# Fitting a minibinder to a DUF4440 domain protein

How can a small helical protein grip a surface that mixes greasy side chains, exposed backbone and charge? This site on a DUF4440 domain-containing protein from Parvularcula sp. has methionines, a leucine and a phenylalanine to cover, with arginines and an aspartate to accommodate. All structures and binding effects here are computed, not measured.

Target: MTRSSTTSSSSSKKRPLKSARGKKRKASRRSSEADWDNMHRFLLIVVSFFASIASARADDRAMFEELESAWNEAHLRGDVAALDALWSHDVTIIVPGMAPMTKHDALALWKSAPVMISKYQSGGLAIRRVDKFSIVTGTIERSRSFNGRSANDRWRFTKIYQRQRGDWKVIHFHASALEEQ

Starting binder: DDDKAVASAVYVALMEGDPGDKPEGIEKAIEWLRESGEYSPEEIRELAKKVAKFLGFDDDEEVERLLRSSK

Modelled complex:
């Protein structure tokens, strides 16, 4: 039960014989119940608000984790069509050892690449939604082979998505090497 | 096929060169292209410039020097 706080016990115009009876108690209790009802409504609104924020953030995380999986699978399989679909037409791709690439240059390189990717995994994903942009950061562990030689890469990356015509497209990808290989 | 040749040569430079020494990587790419026996000297020159551009080394005079020195 909620606490009775108001003094509406105040009752009926100073009639002593009547003042202590149910009028004082009823008025005080009604005011107290109204106060507690308003507090409960406020608390429910606050709890519902935070629950909605938590749900929206969970939905965002799941969506960008799915996009990350698609990104990783596309690289693992050398799936140029999947990369084309993930990248905005004006994307910039920056990876260790290479000049910044346009979409055209990056697709041309991948389409003709004789490199085999045997591992391409993200870790440590952090996702920050800012209006129609999302900043995704994390690490990538990649294993590649070419011409009988193998190498492993550990990258830290920043990937920026922009909402474009209802889809999320990568507009910028920048990876830098973590030490040693 | 120029695109495949460029892609292969870029990966040679990245796999076999020192990442901090772009000229070394380009030399490795040039050597790879020459050893294939598939390209004329003029073709190798044009391919080497494309490789250098992908690697962020847009100094055509230095690429020409590498072509002369790497034989």
């Amino acid at each position: 039960m909620t606490r009775s706080s108001t003094t509406s016990s105040s009752s009926s115009k100073k009639r002593p014989l009547k003042s202590a009876r149910g009028k004082k108690r009823k008025a005080s209790r009604r005011s107290s119940e109204a106060d507690w009802d308003n507090m409960h409504r406020f608390l429910l609104i606050v709890v519902s608000f935070f629950a909605s924020i938590a749900s929206a953030r969970a939905d965002d995380r799941a969506m960008f984790e799915e996009l990350e999986s698609a990104w990783n699978e596309a690289h693992l399989r050398g799936d140029v069509a999947a990369l084309d679909a993930l990248w905005s037409h004006d994307v910039t791709i920056i990876v260790p050892g290479m000049a910044p690439m346009t979409k055209h240059d990056a697709l041309a390189l991948w389409k003709s690449a004789p490199v085999m990717i045997s591992k391409y995994q993200s870790g440590g994903l952090a996702i920050r939604r800012v209006d129609k942009f999302s900043i995704v950061t994390g690490t990538i562990e990649r294993s590649r082979s070419f011409n009988g030689r193998s190498a492993n890469d550990r990258w830290r990356f920043t990937k920026i998505y922009q909402r474009q015509r209802g889809d999320w497209k990568v507009i910028h990808f920048h990876a830098s090497a973590l030490e040693e290989q | 096929d120029d695109d495949k040749a460029v892609a292969s040569a870029v990966y040679v430079a990245l796999m076999e060169g020192d990442p901090g020494d772009k000229p070394e990587g380009i030399e490795k790419a040039i050597e790879w292209l020459r050893e294939s026996g598939e390209y004329s000297p003029e073709e190798i020159r044009e391919l080497a410039k494309k490789v250098a551009k992908f690697l962020g080394f847009d100094d055509d005079e230095e690429v020409e020097r590498l072509l002369r020195s790497s034989k």

The binder has 71 residues, so higher numbers always belong to the target. Each step modifies the working design, the best so far.

## Step 1

Problem: What does Leu55→His do in the binder's third helix?

Solution: It underperforms badly in silico. Leu55 only grazes the target's Gly97, Met98 and Ala99, yet with histidine no reliable complex emerges. Leucine's nonpolar shape may support the binder's own packing.

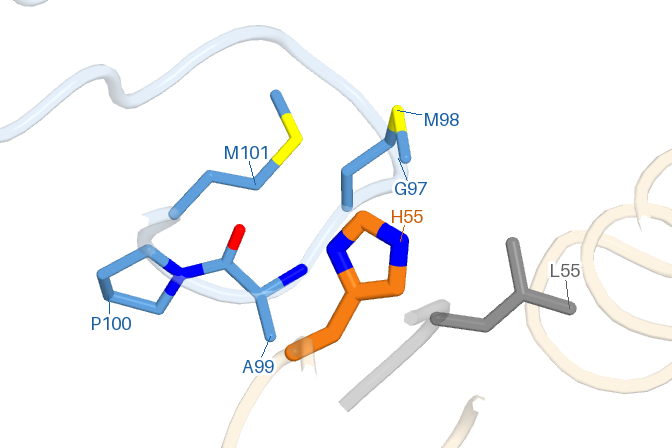
Leu55→His overlaid on the earlier pose near target Gly97 to Met101, with the old side chain gray, the new orange and the target blue. Here and below, any dashes link polar atoms that lie close in one sampled model; some don't hold up in repeat predictions, and the text doesn't count them.

## Step 2

Problem: How does Leu55→Asn fare with Gly56→Pro in the adjoining loop?

Solution: The pair comes out far behind in the prediction. Both original residues lie lightly against target Ala99, and the variant has no dependable placement. Asparagine adds polarity and proline restricts the backbone; either could be responsible.

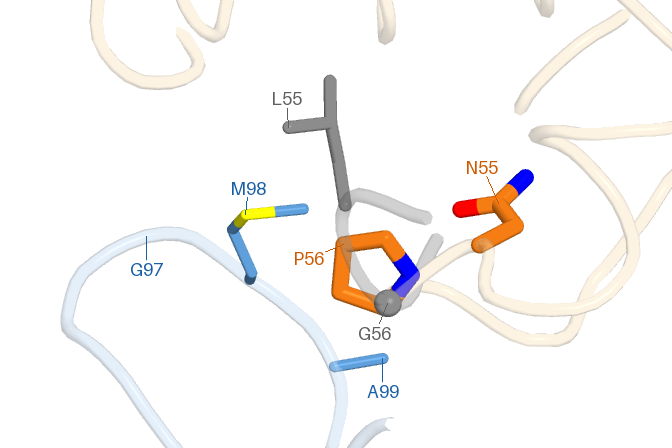
Leu55→Asn and Gly56→Pro overlaid on the earlier pose beside target Gly97, Met98 and Ala99.

## Step 3

Problem: What follows from Phe54→Glu in the third helix?

Solution: It is predicted to weaken binding. The backbone hydrogen bond to target Ala99 survives, but the ring's packing against Met98, Met101 and Asp105 disappears. Binder Val10 also loses Leu109, and Met15 loses Arg144. A carboxylate probably suits neither the methionines nor the nearby aspartate.

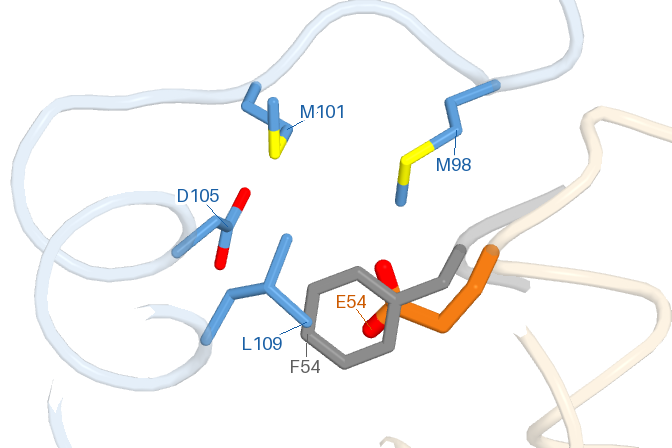
Phe54→Glu with target Met98, Met101, Asp105 and Leu109.

## Step 4

Problem: What is the effect of Val51→Ala, also in the third helix?

Solution: The predicted effect is positive, and Ala51 joins the working design. Neither residue touches the target consistently, so direct contacts do not explain the gain. Alanine favors helices more than valine does, which may help.

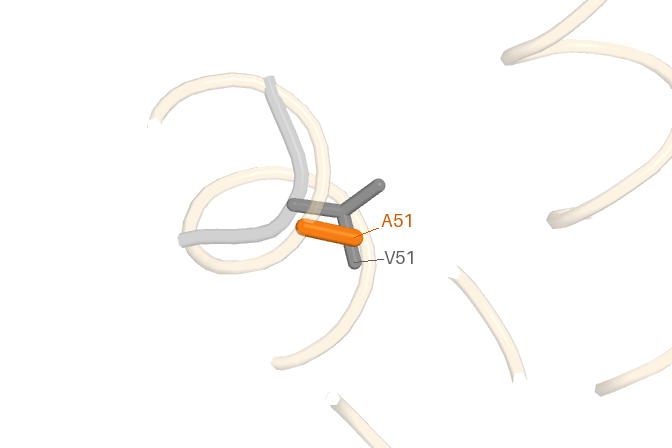
Val51→Ala, with no target residue close enough to draw.

## Step 5

Problem: How do Asp3→Tyr and Ala7→Gly perform in the first helix?

Solution: Together they are inferior by the score. Where Asp3 skims target Ser112, Tyr3 packs against Ala108 and makes a backbone hydrogen bond to Ser112. Position 7, however, trades its packing on Ser112 for faint contact with Leu109 and Pro114. Glycine's flexibility and missing methyl may outweigh the added contacts.

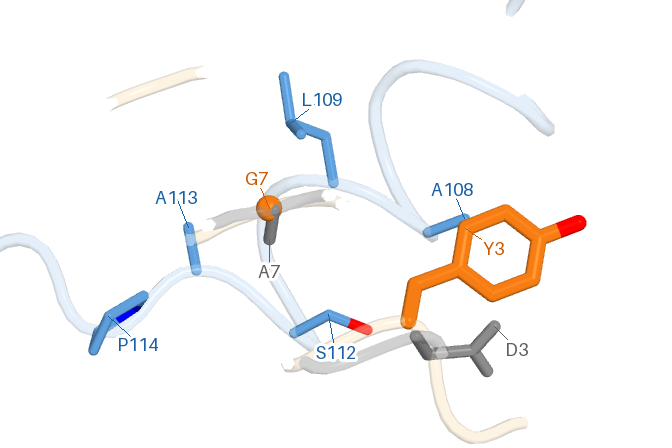
Asp3→Tyr and Ala7→Gly near target Ala108, Leu109, Ser112 and Pro114.

## Step 6

Problem: What happens with Lys4→Tyr and Tyr11→Phe along the same helix?

Solution: The predicted effect is strongly negative. Position 4 shifts from target Ser112 to Pro114. Position 11, which in the working design rests on Val115 and Phe146, keeps Val115 but exchanges Phe146 for Ala113. Losing Phe146 or the tyrosine hydroxyl may matter, though the new ring at position 4 could also be at fault.

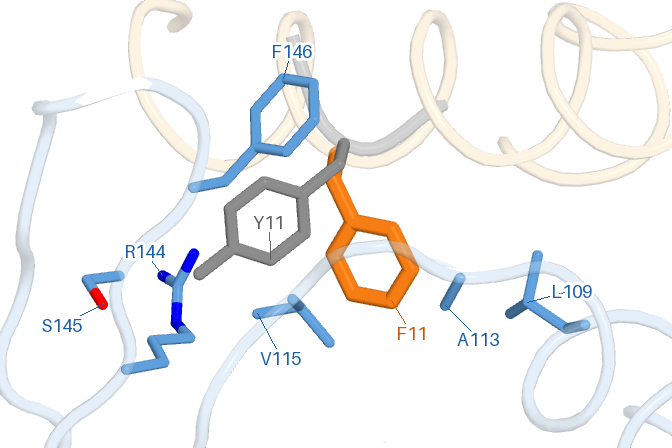
Tyr11→Phe among target Ala113, Val115, Arg144 and Phe146.

## Step 7

Problem: What comes of pairing Ala7→Trp with Phe54→Val?

Solution: This variant underperforms by a wide margin in silico. Trp7 leaves target Ser112 for Met98, Ala108 and Leu109, and binder Tyr11 gains Pro114. Val54 retains the backbone bond to Ala99 but loses the packing on Met98, Asp105 and Leu109. Valine seems too short, and tryptophan may crowd the interface.

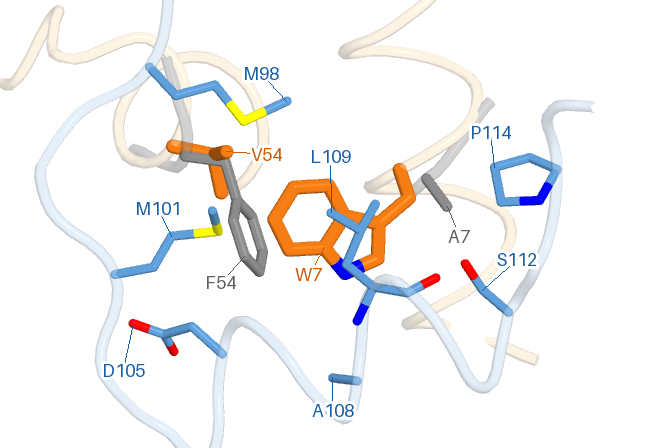
Ala7→Trp and Phe54→Val near target Met98, Asp105, Ala108 and Leu109.

## Step 8

Problem: How does the binder respond to Asp3→Glu with Phe54→Met?

Solution: The prediction is about level, so neither mutation is kept. Glu3 stays peripheral, brushing target Ala108 as well as Ser112. Met54 loses Asp105 but preserves the Met98 and Leu109 packing and the Ala99 bond. A long nonpolar chain apparently does much of the ring's job.

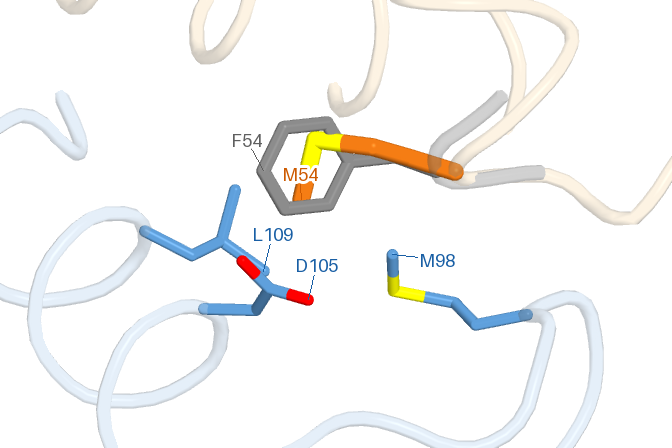
Phe54→Met with target Met98, Asp105 and Leu109.

## Step 9

Problem: What does Ser8→Glu do in the first helix?

Solution: It roughly ties in silico, and serine stays. Slight contact with target Pro114 and Phe146 becomes packing on Pro114 alone, with no new polar bond. The charge can presumably remain in water.

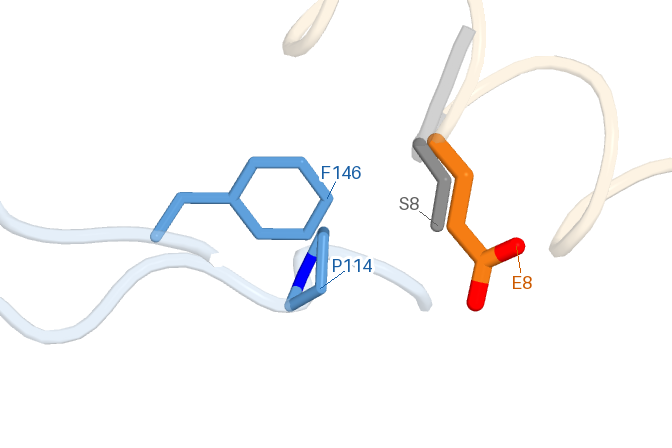
Ser8→Glu beside target Pro114 and Phe146.

## Step 10

Problem: What is the result of Leu55→Met?

Solution: It comes out behind in the prediction. Methionine grazes the same target residues, Gly97 to Ala99, and binder Tyr11 gains Pro114, so the contacts leave the loss unexplained. Both side chains are nonpolar, suggesting that leucine's branched shape matters too.

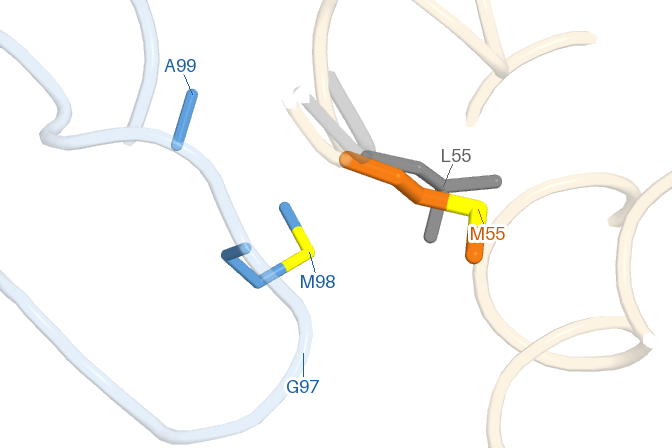
Leu55→Met beside target Gly97, Met98 and Ala99.

## Step 11

Problem: How does Ala7→Asp combine with Leu55→Met?

Solution: The combination is predicted to weaken binding greatly, and no credible docking remains. Met55 alone does less harm, which implicates Asp7. It puts a charge where alanine's methyl fits against target Ser112, probably at a cost in lost hydration.

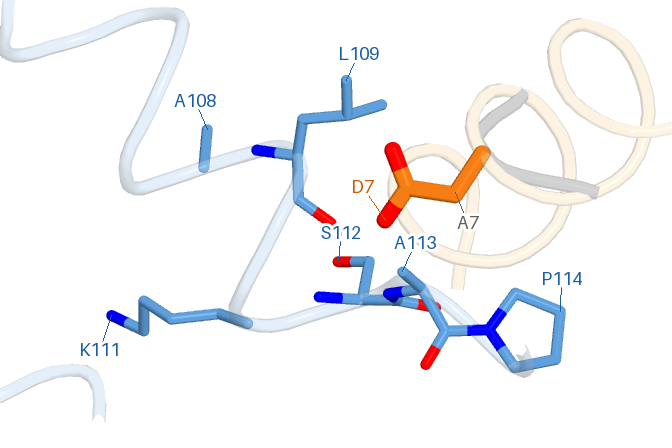
Ala7→Asp overlaid on the earlier pose near target Leu109, Ser112 and Pro114.

## Step 12

Problem: What follows from Glu16→Arg in the first helix and Leu55→Pro in the third?

Solution: The pair is far inferior by the score and cannot be placed with confidence. Glu16 packs against target Arg149 and forms a salt bridge with it, an attraction that arginine would turn into repulsion. Proline at the lightly touching position 55 may also disrupt its helix, so the cause is unresolved.

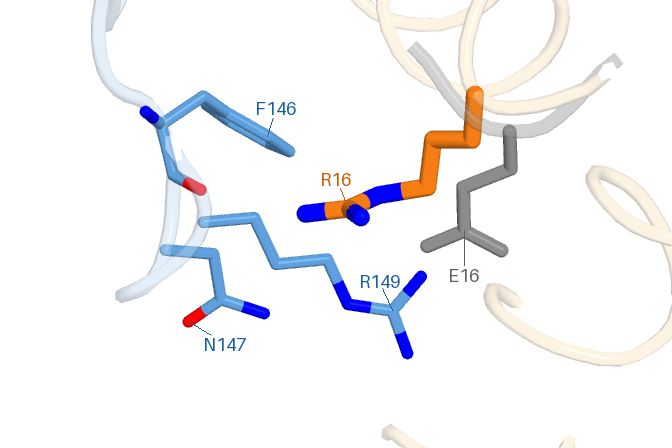
Glu16→Arg overlaid on the earlier pose near target Phe146, Asn147 and Arg149.

## Step 13

Problem: What do Asp3→Met in the first helix and Glu27→Lys in the second achieve?

Solution: They outperform the working design in silico, and both are carried forward. Met3 replaces a glancing contact with target Ser112 by packing on Ala108 and Leu109, a natural match for a flexible nonpolar chain. Position 27 has no lasting target contact before or after, but its charge reversal could still contribute.

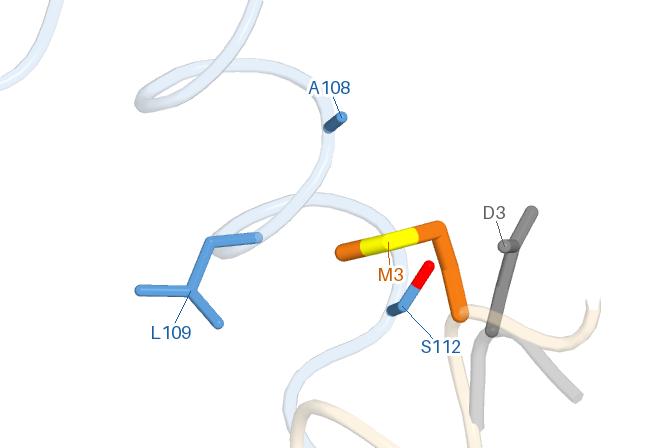
Asp3→Met with target Ala108, Leu109 and Ser112.

## Step 14

Problem: How does Tyr11→Gln fare alongside Trp32→Tyr in the second helix?

Solution: The pair is predicted to strengthen binding, and both mutations are kept. Gln11 maintains the packing on target Val115 and Phe146 and adds a hydrogen bond to Arg144, for which its amide is well suited. Tyr32 packs on Phe146, whereas tryptophan only skims Asn147.

Elsewhere in the binder, Ser8 gains packing on Phe146 and Val10 on Met98, while Phe54 loses Met101. The new bond and fuller coverage of Phe146 plausibly help, but neither mutation is tested alone.

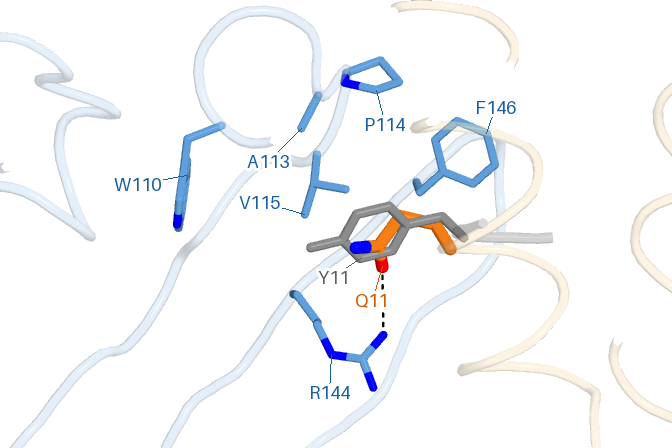
Tyr11→Gln near target Val115, Arg144 and Phe146.

## Step 15

Problem: What does Ser8→Glu do in this updated setting?

Solution: The predicted effect is again about neutral, and serine stays. Both residues pack on target Phe146, so the longer, charged chain appears to add little.

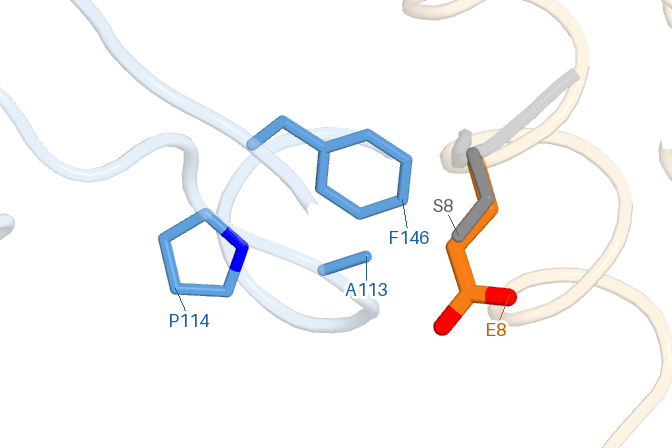
Ser8→Glu near target Ala113, Pro114 and Phe146.

## What this target wants

The best design carries Asp3→Met, Tyr11→Gln, Glu27→Lys, Trp32→Tyr and Val51→Ala. It comes out far ahead of the start in the prediction, with a confidently modelled interface.

Final binder: DDMKAVASAVQVALMEGDPGDKPEGIKKAIEYLRESGEYSPEEIRELAKKAAKFLGFDDDEEVERLLRSSK

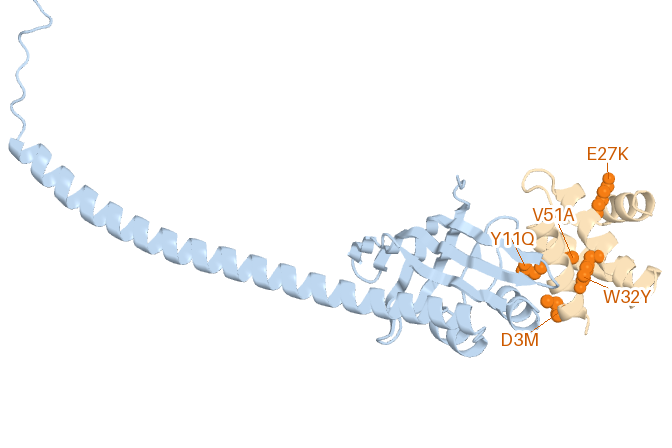
The final complex, with the target pale blue, the binder pale orange and side chains that differ from the start as orange spheres.

The predictions favor nonpolar coverage of the target's Met98 and Leu109. Binder Phe54 covers both while its backbone bonds to Ala99, and methionine seems a workable substitute. Met3 reaches Ala108 and Leu109, and Val10 and Leu14, though never varied, meet Met98. The small Ala7 fits against Ser112 and Ala113.

Around target Phe146, the favored design gathers Ser8, Gln11, Val12, Met15 and Tyr32, with position 8 also tolerating glutamate. It meets the arginines with polar partners: Gln11 for Arg144 and Glu16 for Arg149. Alanine is preferred to valine at 51, and leucine to everything tried at 55, despite little or no target contact.

The predictions argue against replacing Leu55, putting glutamate at 54 or putting aspartate at 7. With less certainty, because these mutations come only in pairs, they also discourage glycine or tryptophan at 7, valine at 54, proline at 56, arginine at 16, and Tyr4 combined with Phe11.